# A minibinder for an Archangiaceae ERCC4 domain-containing protein

The starting design is a 66-residue minibinder with three helices, set against an ERCC4 domain-containing protein from Archangiaceae.

Target: MPSASHFEFDDSQWPLLIIRIPRTPTADEMEEYLARRLEYMKRHEHHVILYDTRELRLASNAMNQRQVEWLRKHDELILETLLGAVVIITSPLNRLTASAIMHFKKPTTPYSIASSMPDAVRWAADCLQQAGYFTEAHRIRQHFASSASGQSGA

Starting design: MSESEKFIRQADNLIDFLKERLSEEQFERAEESVGLIFTILAFMEGFPYDFTKENYEEIFEIFVNS

Here is the predicted structure of the unmutated complex.
């Protein structure tokens, strides 16, 4: 079933938005993703994005160009609404590569590379807390702490 | 040149640099890793524009030693 290759948006802990990126996004899936991202930004609410890239392999140069163009087109709205972004990269080799490449230029939005979902959530909650969203940061920490340890029956 | 064209050029330049200097097996891993990171950067709006010689050498050392 091709439905397993969809981008997944989890806004259940808004203003944390978790986006799971599929292994090989198609051009149609990329356009749906960009449209859905724009819907979230048009809420005009501060939020933090957690990118779950653990399944991601590669996107084409054409798709990467499309994304960069889209980001530039909407840079004011992104700056207004996005407090930060964190990405999960579990491979130590890939984290070293990312660190070396990002040494050159920092994006305008705070970002981080995390080695696990718990570390990524911790960073996202810290990001929200630094922006004054204390109740939301606390709720998010509690939610993922109970989910990670499991509850009765987990 | 547009920012998106610069992004792609920087990725290509890095790949070419590594291809000329790594063994075939080392390059296969490097191409995969670098390609993934540029893909991730395209999602996150982080754009490296100006690699220095030090930056190229740092990346090369990752794959020589892996």
């Amino acid at each position: 079933m091709p439905s397993a290759s969809h981008f997944e948006f989890d806004d259940s802990q808004w203003p944390l938005l978790i986006i799971r990126i599929p292994r090989t996004p198609t051009a149609d899936e990329m356009e749906e993703y960009l449209a859905r991202r724009l819907e979230y930004m048009k809420r005009h609410e501060h939020h933090v994005i957690l990118y779950d890239t653990r399944e991601l392999r590669l996107a084409s140069n054409a798709m990467n160009q499309r994304q960069v163009e889209w980001l530039r087109k909407h840079d004011e709205l992104i700056l207004e609404t996005l407090l930060g972004a964190v990405v999960i990269i579990t491979s130590p080799l890939n984290r070293l590569t990312a660190s070396a490449i990002m040494h050159f230029k920092k994006p305008t939005t705070p970002y981080s590379i995390a080695s696990s979902m718990p570390d990524a959530v911790r960073w996202a909650a810290d990001c929200l807390q630094q922006a004054g969203y204390f109740t939301e940061a606390h709720r998010i920490r509690q939610h993922f702490a109970s989910s990670a340890s499991g509850q009765s029956g987990a | 040149m547009s920012e998106s064209e610069k992004f792609i050029r920087q990725a290509d330049n890095l790949i070419d640099f590594l291809k000329e200097r790594l063994s075939e097996e080392q390059f296969e891993r490097a191409e995969e890793s670098v390609g993934l990171i540029f893909t991730i950067l395209a999602f996150m709006e982080g754009f490296p524009y100006d690699f220095t010689k030090e930056n190229y050498e740092e990346i090369f050392e990752i794959f020589v030693n892996s």

Binder helix 2 lies along a largely hydrophobic stretch of the target. Helix 1 meets the target between N61 and R72, and helix 3 between L93 and F104. All structures and outcomes here are computed, and none has been checked by experiment.

Each design is compared with the parent sequence, the best so far, which changes only where stated. Substitutions always refer to the binder.

## 1. In what direction, if any, would F43→K + E58→D move binding?

Prediction: Neither; it stays about level. Lysine loses the ring's contacts with target F7, M30 and Y33, but its long chain still meets I21, Y51 and Q67, which may suffice. Binder D58 only grazes target A100.

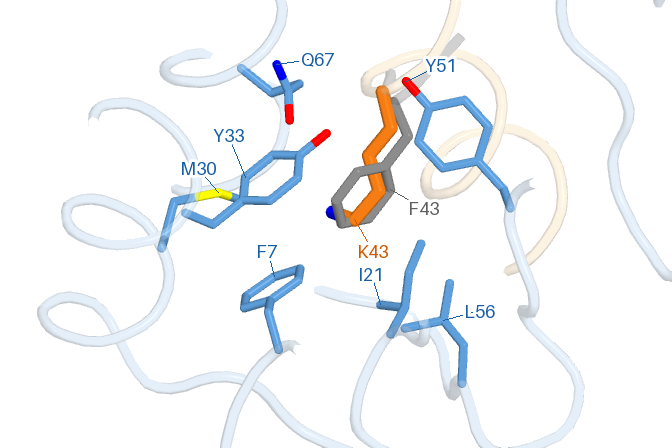
F43→K beside target I21, Y51 and Q67, with the old side chain gray, the new orange and target residues blue. These views use one predicted model apiece and draw its polar contacts as dashes; the description keeps to bonds found in a majority of the models.

## 2. What does Y49→W + F63→T do to affinity?

Prediction: Lowers it sharply. Tryptophan settles against target K105, but small, polar threonine leaves target L93 and T97. Uncovering that patch may outweigh the new contact.

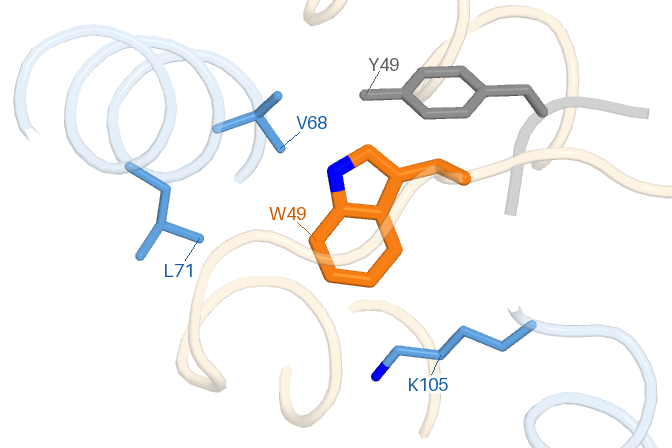
Y49→W near target V68, L71 and K105, with the old binder laid onto the new pose.

## 3. For I8→H + I40→Q, which way does binding change?

Prediction: Steeply downward. Histidine hydrogen-bonds to target Q65 but leaves N61; glutamine hydrogen-bonds to target T53 but leaves V87. These bonds seem poor compensation for lost hydrophobic packing.

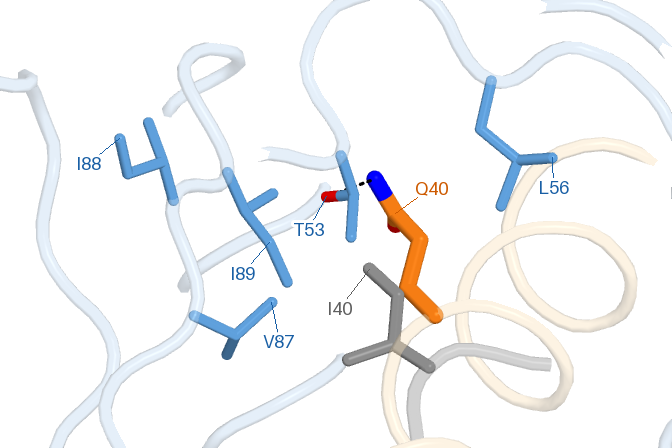
I40→Q among target T53, V87 and I89.

## 4. Does F7→H + F63→L enhance binding?

Prediction: No, it greatly reduces binding. Histidine still meets target V68, though its polar ring may suit valine less. Leucine keeps target L93 but loses T97, suggesting it covers too little.

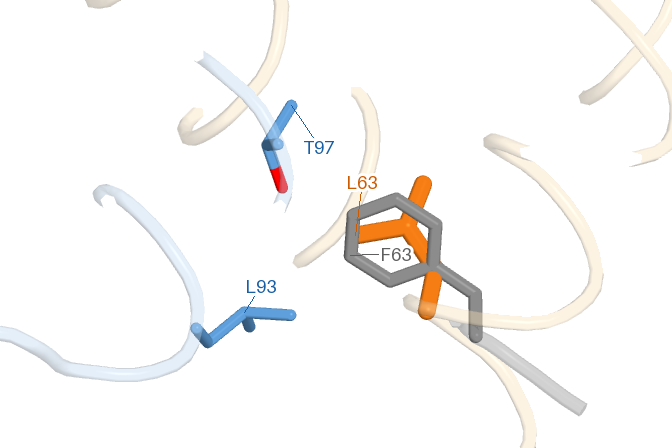
F63→L beside target L93 and T97.

## 5. What's the verdict on F43→N + E45→I?

Prediction: Strongly unfavourable. Asparagine hydrogen-bonds to target Y33 and Q67 but loses Y51, which both phenylalanine and lysine hold. It may be too short for this pocket, although the loop isoleucine, now against target P107 and Y111, could share the blame.

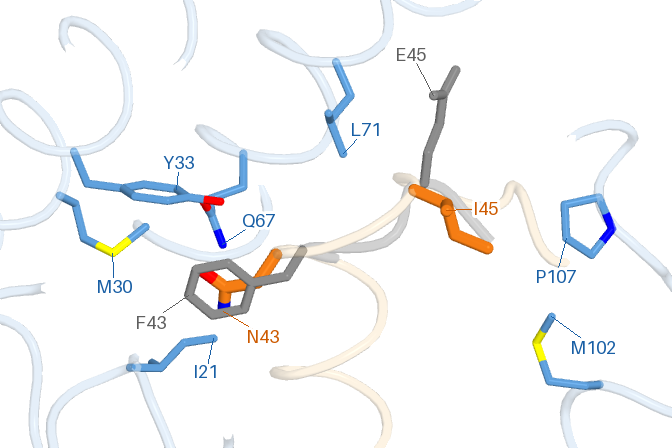
F43→N + E45→I with target I21, Y33, Q67 and P107.

## 6. In what direction, if any, would S33→H + I62→V move binding?

Prediction: Far downward. Histidine keeps serine's hydrogen bond to target N94 but loses the one to T97, perhaps fitting poorly where a small hydroxyl bridged both. Valine retains target L96 and adds L93, so its contacts reveal no obvious cost.

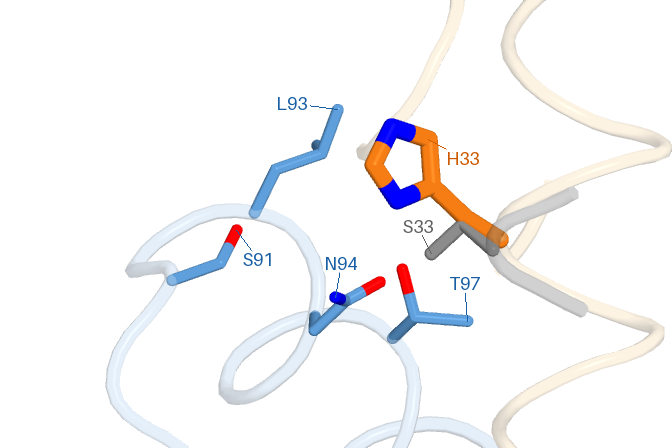
S33→H beside target L93, N94 and T97.

## 7. What does S4→H + E32→Q do to affinity?

Prediction: Lowers it. Histidine preserves serine's contacts with target Q65, V68 and E69, and binder position 32 has no lasting contact either way. Binder E3 loses its salt bridge to target R72, but the cause of the decline is unclear.

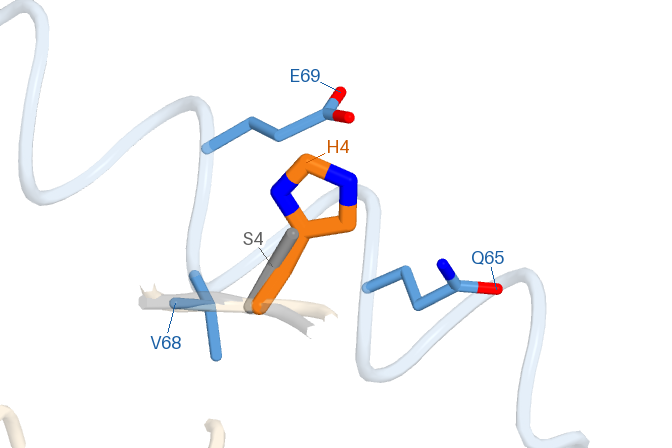
S4→H against target Q65, V68 and E69.

## 8. For D12→V + F63→T, which way does binding change?

Prediction: Sharply downward. Valine gives up only a glancing touch on target N61. Threonine again abandons target L93 and T97, making the missing ring the likelier cause.

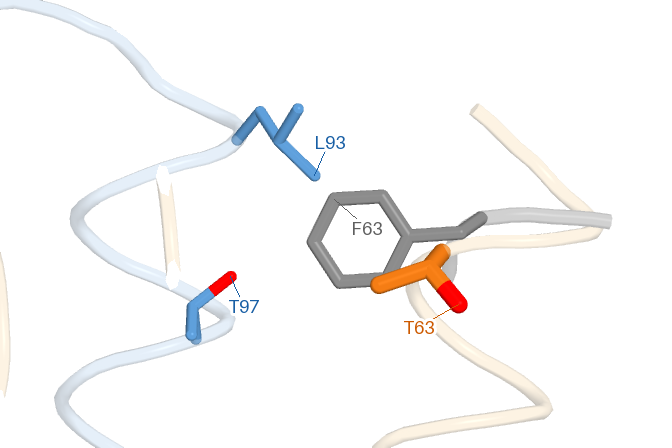
F63→T near target L93 and T97.

## 9. Does F7→M + F47→D enhance binding?

Prediction: No, it reduces binding. Methionine keeps target V68, while aspartate merely brushes target K105, forming no salt bridge. Elsewhere, binder L14 and I40 lose target I101 and V87 respectively, hinting at looser packing.

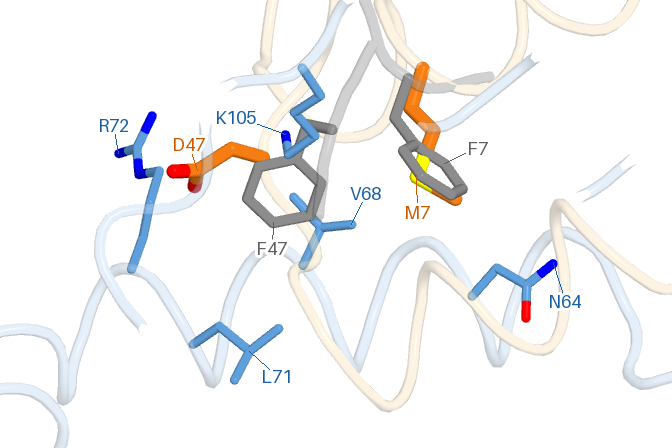
F7→M + F47→D near target V68, R72 and K105.

## 10. What's the verdict on I8→N + F63→L?

Prediction: Unfavourable, with much weaker binding. Asparagine replaces isoleucine's nonpolar surface with hydrogen bonds to target N61 and Q65. Leucine now holds target T97 but loses L93, again covering only part of the ring's patch. Either change could be costly.

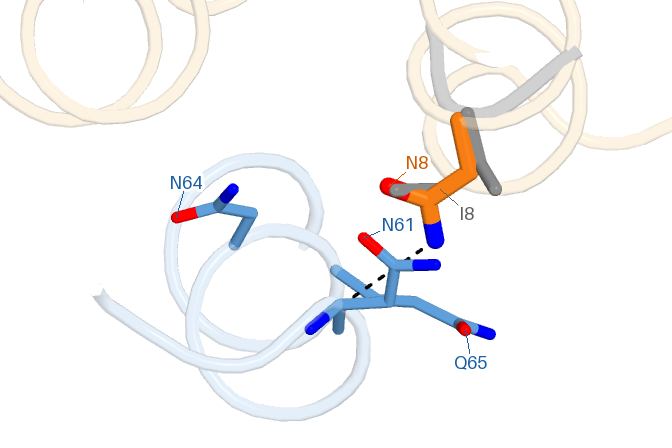
I8→N beside target N61 and Q65.

## 11. In what direction, if any, would A11→Q + F47→Q move binding?

Prediction: Upward. The glutamines only skim the target, binder Q11 at N61 and Q47 at R72, so their own contacts explain little. Binder V34 and L36 newly meet target I101 and N94 respectively, suggesting a subtle resettling. This design becomes the parent sequence.

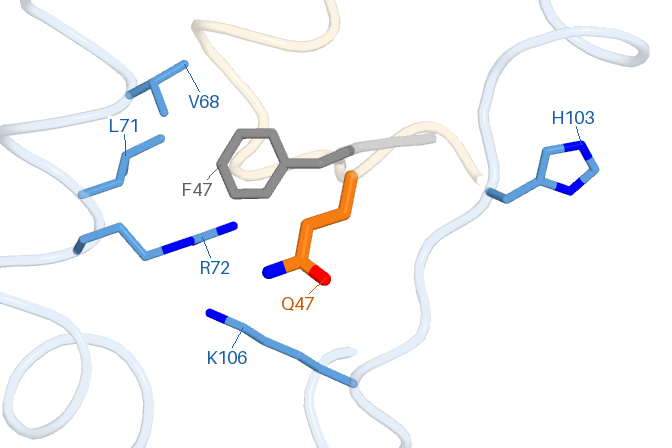
F47→Q near target L71, R72 and K106.

## 12. What does L41→Y + N55→E do to affinity?

Prediction: Raises it. Tyrosine keeps leucine's contact with target M102, extends to I101 and P107, and hydrogen-bonds to the K105 backbone. Glutamate rests on target F104, which asparagine misses in the parent sequence. Binder E45 and Q47 also gain hydrogen bonds to the target's K106–T108 loop.

A ring tipped with a hydroxyl plausibly suits this border between hydrophobic helix and exposed backbone, though either substitution may contribute. Both are carried forward in the new parent sequence.

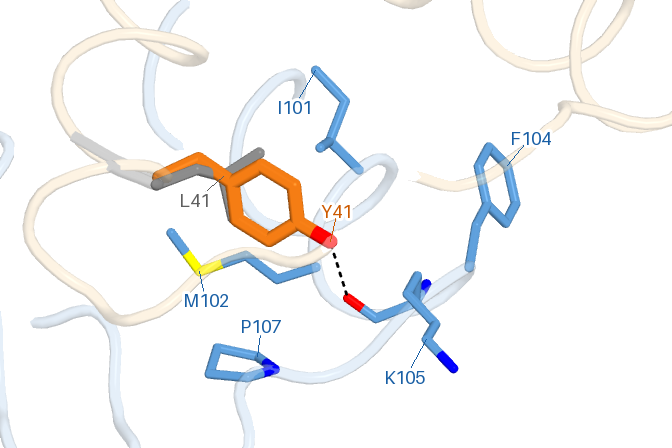
L41→Y with target I101, M102, K105 and P107.

## 13. For L36→Y + I37→F, which way does binding change?

Prediction: Downward. Tyrosine hydrogen-bonds to target T53 but leaves R57; phenylalanine reaches target M102 but leaves N94 and T97. Binder F38 and Y41 both lose target I101, so the larger rings may disturb their neighbours.

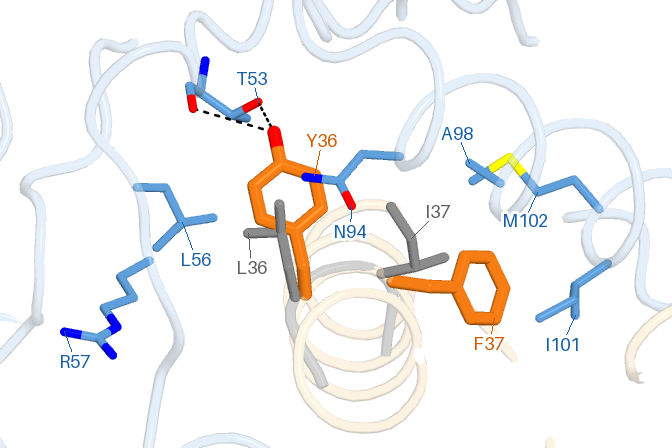
L36→Y + I37→F among target T53, L56, A98 and I101.

## 14. Does E3→D + E45→D enhance binding?

Prediction: No, it reduces binding, despite a salt bridge from binder D3 to target R72. Binder D45 still hydrogen-bonds to target T108 but trades L71 for P107. The shorter side chain may shift the loop, and binder Y41 loses target I101.

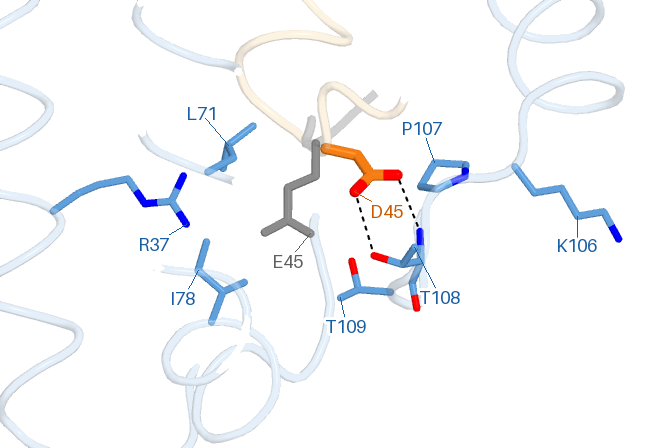
E45→D near target L71, P107 and T108.

## 15. What's the verdict on E3→D + E58→Q?

Prediction: Unfavourable. Aspartate only grazes target V68 and R72, and glutamine keeps target F104, much as before. The cost may be indirect, since binder T39 loses its hydrogen bond to target A59 and binder Y41 leaves target I101.

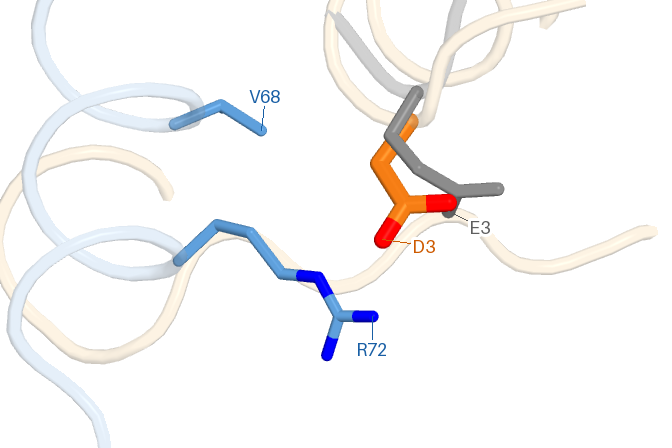
E3→D near target V68 and R72.

## 16. In what direction, if any, would S2→T + I37→V move binding?

Prediction: Downward. Binder position 2 stays clear of the target, while the shorter valine loses target N94. Phenylalanine also loses that contact, suggesting isoleucine's size and shape fit best, though neither replacement is tried alone.

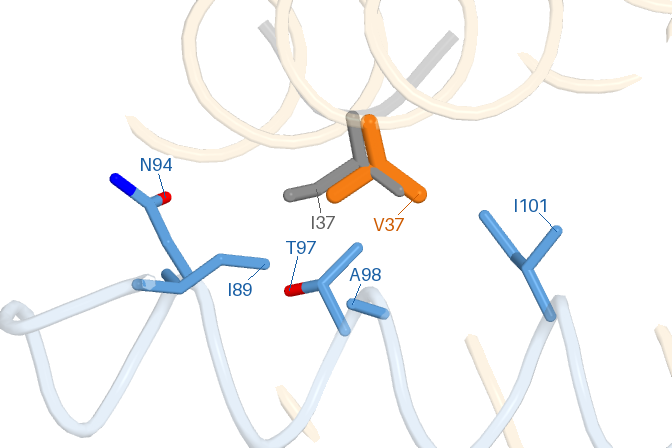
I37→V among target N94, T97, A98 and I101.

## The resulting design and what the target wants

The best design is number 12, carrying A11→Q + L41→Y + F47→Q + N55→E. It is predicted to bind better than the start, with a confidently modelled interface.

Final design: MSESEKFIRQQDNLIDFLKERLSEEQFERAEESVGLIFTIYAFMEGQPYDFTKEEYEEIFEIFVNS

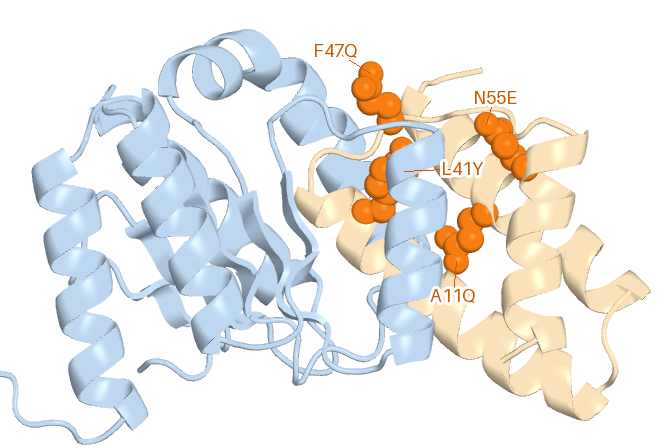
The whole final complex, target pale blue and binder pale orange, with side chains changed from the start as orange spheres.

Because substitutions come in pairs, preferences at single positions are inferences. The predictions favor a hydrophobic helix 2, with binder I37 over target A98 and I101, I40 against target V87 and I89, and Y41 linking target M102 to the K105 backbone. Binder position 43 appears to need reach toward target Y51, from phenylalanine or possibly lysine.

Around that core, they favor keeping binder F63 across target L93 and T97, binder F7 and I8 against target V68 and Q65, and a small S33 bridging target N94 and T97. Polar residues suit the rim, with binder E45 and Q47 at target T108 and binder E55 on target F104.

The predictions argue against shrinking binder F63, resizing I37, shortening E3, or making I8 and I40 polar. Here, an added hydrogen bond seems seldom to repay lost packing.